# Reading a minibinder interface on a Corynebacterium protein

The surface that this binder covers has a short exposed loop, a hydrophobic patch formed by neighboring helices, and a helical glutamate beside them. It belongs to a bacterial bifunctional deaminase-reductase C-terminal domain-containing protein from Corynebacterium.

Target sequence, possibly one domain of the protein: MAIIFNTSCTLNGFIADENHSLQWLFEVPGSQAAEEDFGNFLSKVSTIVMGSHTFEWMVNELDLLNHPERWSDTYGDRPTWVFSSRELSLPAGAPITLINAPISEAIAEIQAANTSSGDIWIVGGGALATQFYEAGALDRITLTMAPVFLPAGKPVFTGLLDSKNLHTAEVRRLGEFTELTFEISKS

Starting minibinder, 94 residues: MKNKESLIKELKEIREIAEKGSAEEVAEKLENMSFGDIYLLRMMAPKAYKFFQSLEFSAENLKEIIEKGDKESIEKFRKAVIKISSEGIEKLES

Every structure here is a model, and every statement about binding is a prediction drawn from the modeled interface rather than a measurement. Each variant is made from the best design so far, called the reference, and compared with it. Replacements are always in the binder, and target residues are marked as such.

## Helix 3 and the surface beneath it

The first variant combines G to W at position 36 with I to T at position 38, both in binder helix 3. G36 shares a backbone hydrogen bond with target F26, while I38 rests against target S31 and E35. The pair is predicted to be strongly deleterious, so the starting design remains the reference. No reliable bound arrangement emerges. Where backbones approach this closely there is probably little room for tryptophan, though the more polar threonine may also contribute.

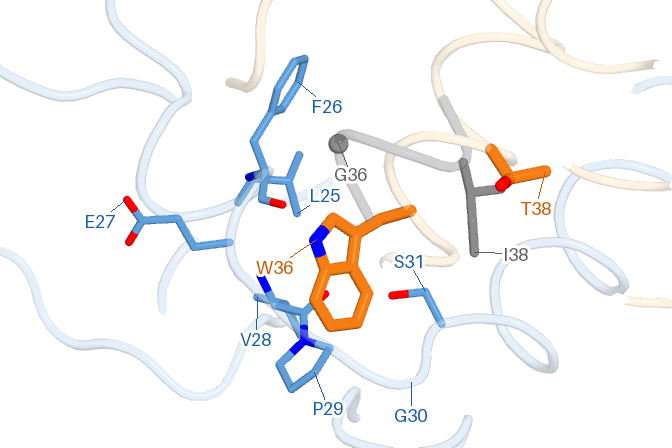
G to W at position 36 and I to T at position 38, laid onto the earlier pose beside target L25 through S31, with old side chains gray, new ones orange and target residues blue. In every panel, a dashed line is a polar contact in that particular model; a bond that most other predictions lack is treated as absent in the text.

Next come M to F at position 43 and L to K at position 55. M43 touches target L62, T74 and Y75, whereas loop residue L55 has no lasting contact. This variant outperforms the reference in silico and takes its place. F43 adds target M58 and R70 to its partners, binder Q53 now meets target E35, and K55 stays free. Broader packing by the ring could explain the gain, but an indirect effect of the lysine cannot be excluded.

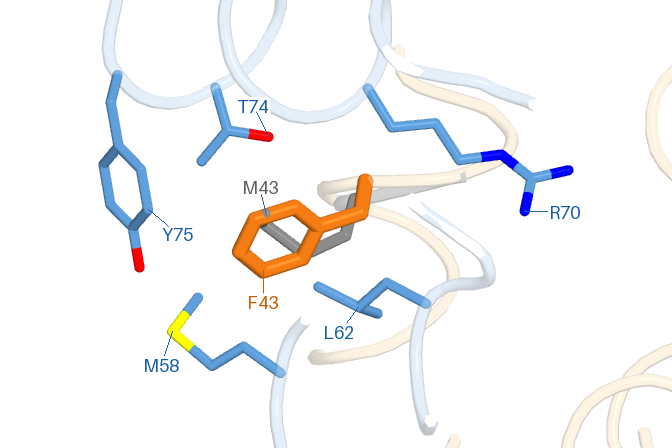
M to F at position 43, with target M58, L62, R70, T74 and Y75.

On that background, I to F at position 38 is paired with Y to F at position 39. I38 lies against target S31 and E35, and Y39 sits among target F26, W57 and L62. The variant is predicted to bind much more tightly, and both replacements carry forward. Binder F38 additionally reaches target Q32, and F39 keeps the tyrosine's neighbors. Plausibly one ring covers more surface while the other spares a hydrophobic site the cost of burying a hydroxyl.

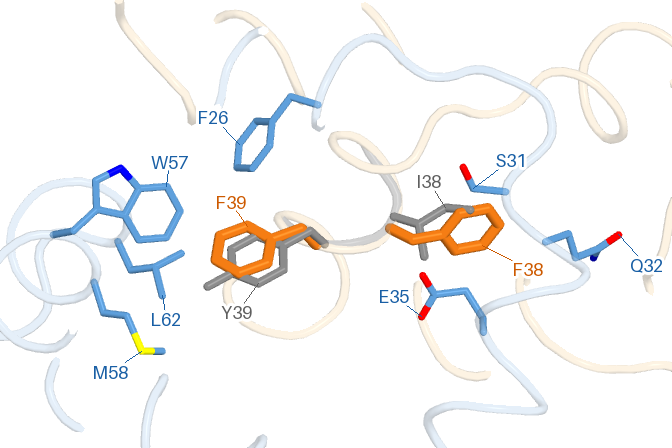
I to F at position 38 and Y to F at position 39, near target F26, Q32, E35, W57 and L62.

Another variant makes F to A at position 35 and F to M at position 43. F35 touches target L25, F26 and F177, and its backbone bonds to target V28 and S31; F43 spans target M58, L62, R70, T74 and Y75. The combination is computed to be favorable and becomes the reference. A35 retains only target V28 and F177 as partners, M43 resumes its original contacts, and binder K2 gains a backbone hydrogen bond to target Q23 and contact with target F26. The smaller residues may let the binder settle differently, so shedding contacts need not be a loss.

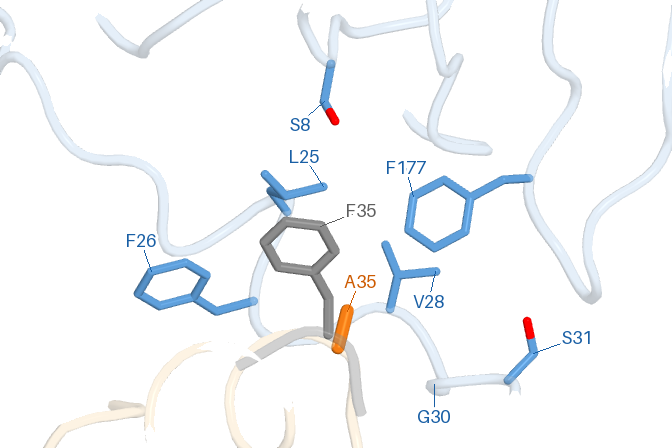
F to A at position 35, with target L25, F26, V28, S31 and F177.

## Helix 4 and the rim

In helix 4, P to D at position 46 accompanies Q to N at position 53. P46 grazes target D73, and Q53 leans on target E35. The result underperforms badly in silico and is set aside. D46 has no stable partner, while N53 keeps target E35 and adds a backbone hydrogen bond to target Q32. Repulsion between the new aspartate and target D73 is one possible cause, and losing a rigid proline near the helix start is another.

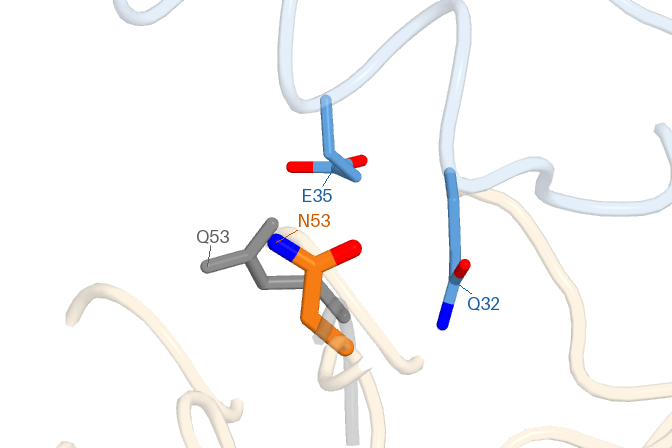
Q to N at position 53, beside target Q32 and E35.

The next replacements are L to A at position 40 and P to A at position 46, whose old side chains only brush target L62 and D73, respectively. They are predicted to diminish binding sharply, and neither is kept. A40 loses touch with the target, although A46 settles against target D73. Such light contacts hardly explain the outcome; leucine or proline may instead support the binder's own shape.

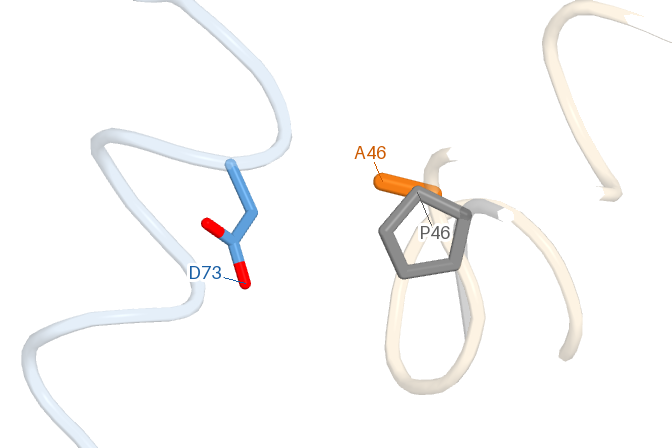
P to A at position 46, beside target D73.

## The center of helix 3

M to S at position 1 comes with F to V at position 39. M1 skims target Q23, and F39 nestles among target F26, W57 and L62. This variant is predicted to bind more weakly, leaving the reference in place. S1 hydrogen bonds to target E61, but V39 scarcely reaches the hydrophobic patch, and binder G36 loses its backbone bond. Valine is probably too short to stand in for the ring.

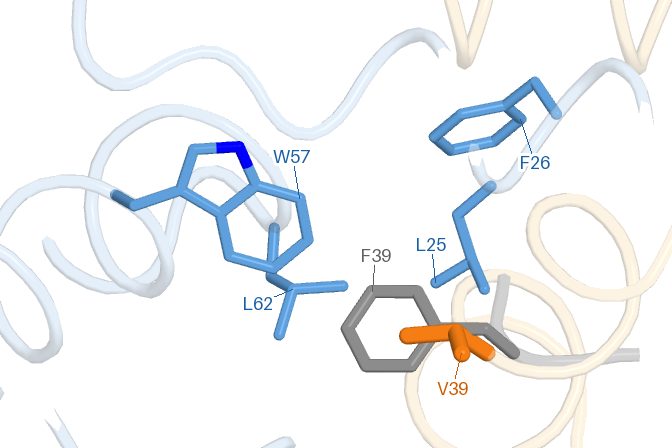
F to V at position 39, with target L25, F26, W57 and L62.

Both central rings change with F to Y at position 38 and F to M at position 39. In the reference, the first lies on target G30 and E35, the second on target F26, W57 and L62. The pair is computed to be highly unfavorable and is dropped. Y38 keeps the same neighbors, whereas M39 no longer reaches target L62. Flexible methionine may fill the patch less well, and the added hydroxyl finds no hydrogen bond on the target.

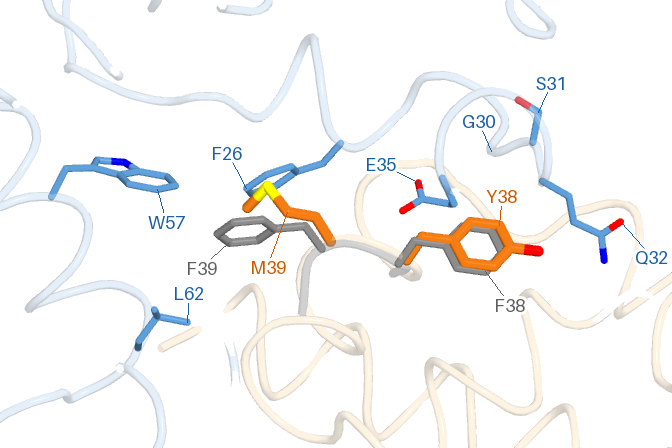
F to Y at position 38 and F to M at position 39, near target F26, G30, E35, W57 and L62.

Now F to N at position 38 joins R to K at position 42. Binder F38 covers target G30 and E35. R42 forms a salt bridge with target E35, touches target F38 and T74, and bonds to the latter through its backbone. A large drop in binding is predicted, so the reference stands. The model cannot place this variant with confidence. Asparagine offers little nonpolar surface, and lysine keeps the charge without arginine's flat, multiply hydrogen-bonding tip; either could matter.

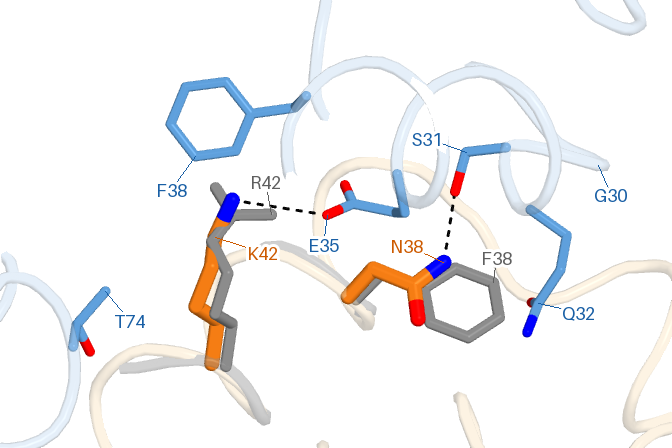
F to N at position 38 and R to K at position 42, with target G30, E35, F38 and T74.

F to I at position 39 and R to A at position 42 alter the ring on target F26, W57 and L62 and the salt bridge partner of target E35. Together they underperform severely in silico and are not retained. Again the bound position is uncertain, possibly because hydrophobic fit and charge pairing are disturbed at once.

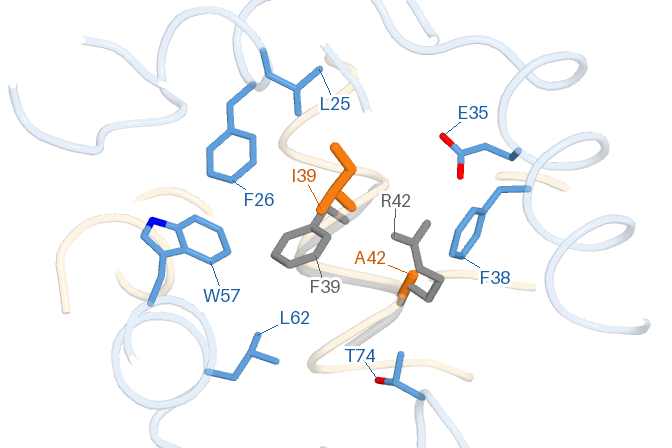
F to I at position 39 and R to A at position 42, with target F26, E35, W57, L62 and T74.

## Helix 3 and its flanking contacts

G to I at position 36 is combined with Q to L at position 53. G36 bonds to the backbone of target F26, and Q53 contacts target E35. The prediction is strongly deleterious, and the reference is unchanged. L53 still meets target E35 and gains a backbone bond to target Q32. I36 presses on target F26 without the hydrogen bond, and binder F39 loses that same neighbor. As with tryptophan, bulk at position 36 seems likely to hold the backbones apart.

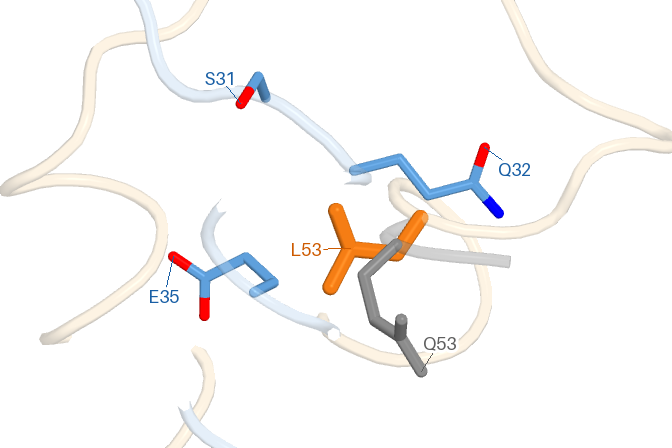
Q to L at position 53, beside target S31, Q32 and E35.

Consider K to E at position 2 with F to Q at position 38. K2 engages target Q23 and F26, and binder F38 rests on target G30 and E35. Much weaker binding is predicted, so neither carries forward. E2 disengages, and binder N3 takes over its partners. Q38 keeps the ring's neighbors and adds a hydrogen bond to the backbone of target S31. That bond may not repay the lost aromatic surface, and glutamate may be unwelcome near this acidic face.

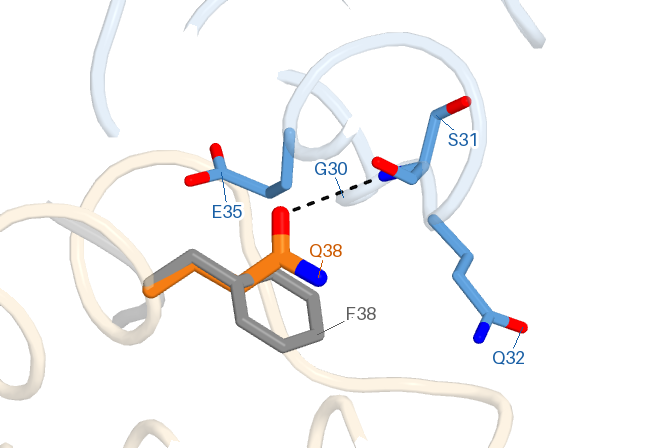
F to Q at position 38, with target G30, S31, Q32 and E35.

R to A at position 42 returns, this time with S to N at position 94. R42 links target E35, F38 and T74, while the terminal S94 makes only glancing contact with target H67. The variant is computed to be very unfavorable and is discarded. A42 keeps just a faint touch on target T74, and N94 has no steady partner. With F39 still present, the loss of arginine's salt bridge and packing is the likeliest explanation, though it is not isolated.

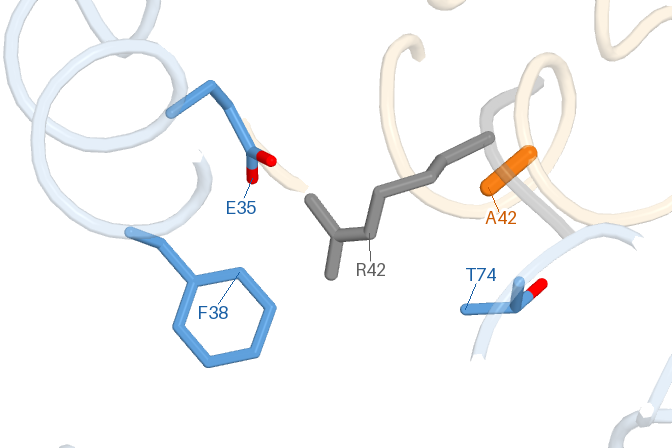
R to A at position 42, with target E35, F38 and T74.

Two earlier replacements now meet: K to E at position 2 and P to A at position 46. K2 contacts target Q23 and F26, and P46 lightly touches target D73. This pairing is predicted to diminish binding greatly and is not adopted. E2 is again unengaged, while A46 grazes target D73 much as proline does. The contacts change little, so charge reversal or altered helix geometry may be responsible.

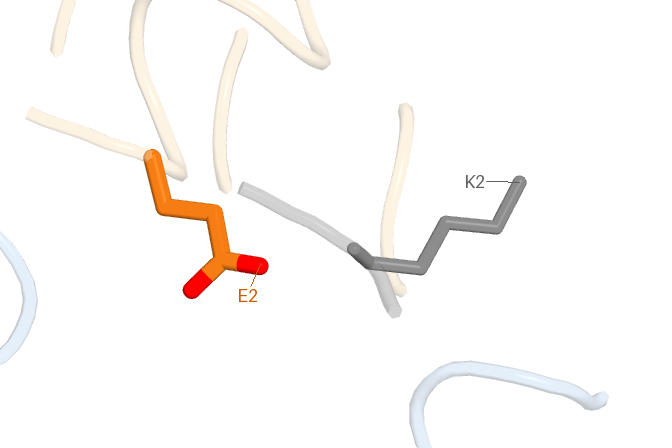
K to E at position 2, with the old binder laid onto the new pose and no target residue near enough to draw.

F to Y at position 39 is tested alongside N to E at position 61. F39 sits on target F26, W57 and L62, whereas N61, in helix 5, has no persistent target contact. In silico the variant underperforms by a wide margin, and the reference holds. Y39 has the same partners, and binder E61 has none. A penalty for burying the hydroxyl would agree with the earlier exchange at position 39, but the extra negative charge could also count.

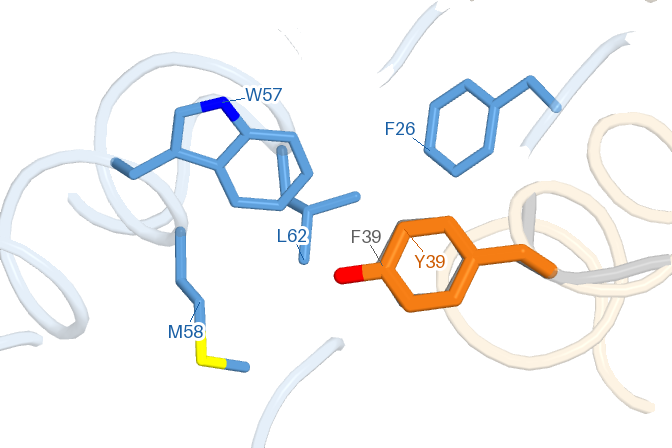
F to Y at position 39, among target F26, W57, M58 and L62.

## The target's glutamate and exposed loop

Y to K at position 49 comes with K to H at position 55. Y49 both lies against target E35 and hydrogen bonds to it, while K55 is free. The change is predicted to be highly deleterious and is left behind. K49 makes no lasting contact, and H55 only brushes target Q32. An opposite charge does not guarantee a salt bridge; tyrosine probably presents its donor more precisely than flexible lysine can.

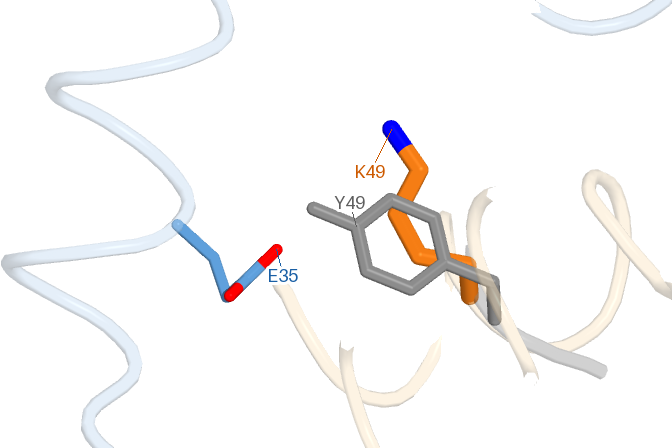
Y to K at position 49, beside target E35.

The loop before helix 3 receives M to H at position 33 and S to M at position 34. The backbone of M33 pairs with that of target G30, and S34 hydrogen bonds to the backbone of target F26. These replacements are computed to be strongly unfavorable, and neither stays. No dependable complex is obtained. Methionine lacks serine's hydroxyl and needs more room, which may disrupt the close pairing of the chains.

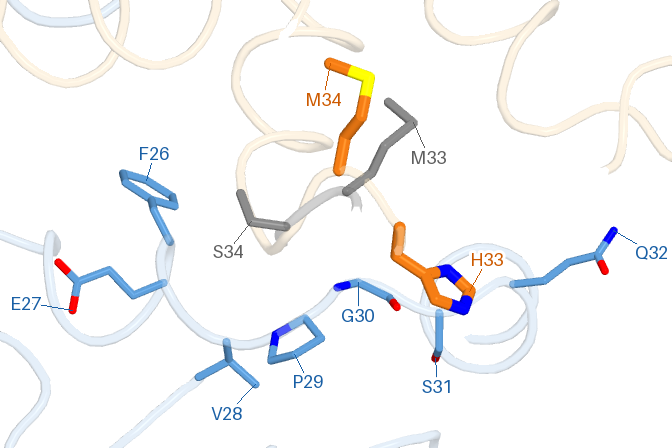
M to H at position 33 and S to M at position 34, along target F26 through Q32.

R to Y at position 42 and Y to R at position 49 swap two partners of target E35, one forming a salt bridge and the other a hydrogen bond. The variant is predicted to bind far more weakly and does not replace the reference. Y42 still touches target F38 and T74, but neither new residue engages target E35, and binder G36 loses its backbone bond. Placement appears to matter more than composition here.

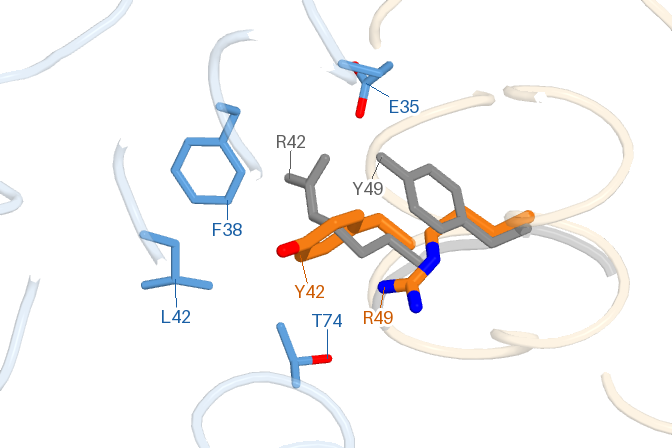
R to Y at position 42 and Y to R at position 49, with target E35, F38, L42 and T74.

## The whole interface

The best design overall is the fourth variant, which is predicted to bind much more tightly than the start and has a confidently modeled interface. It carries F to A at position 35, I to F at position 38, Y to F at position 39 and L to K at position 55.

Final sequence: MKNKESLIKELKEIREIAEKGSAEEVAEKLENMSAGDFFLLRMMAPKAYKFFQSKEFSAENLKEIIEKGDKESIEKFRKAVIKISSEGIEKLES

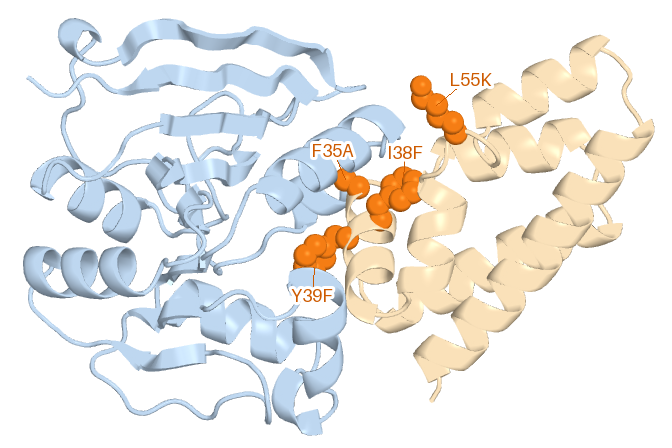
The final complex, with the target pale blue, the binder pale orange and the side chains that differ from the start as orange spheres.

Because replacements come in pairs, preferences at single positions remain inferences. The predictions favor phenylalanine at binder position 39, against target F26, W57 and L62, and at position 38, over target G30 and E35. They favor arginine at 42 and tyrosine at 49 as partners for target E35, with Q53 alongside. Binder residues 33 to 36 hydrogen bond to the target's backbone, and small side chains suit this stretch: serine at 34, alanine at 35 and glycine at 36. M43 and M44 extend the packing around target L62, and the best design also retains K2 and P46 at the rim.

The same predictions argue against bulk at 34 or 36, polar or nonaromatic residues at 38 and 39, replacing the proline at 46, and removing or swapping the partners of target E35. New acidic residues also deserve caution on a binder facing this already acidic surface.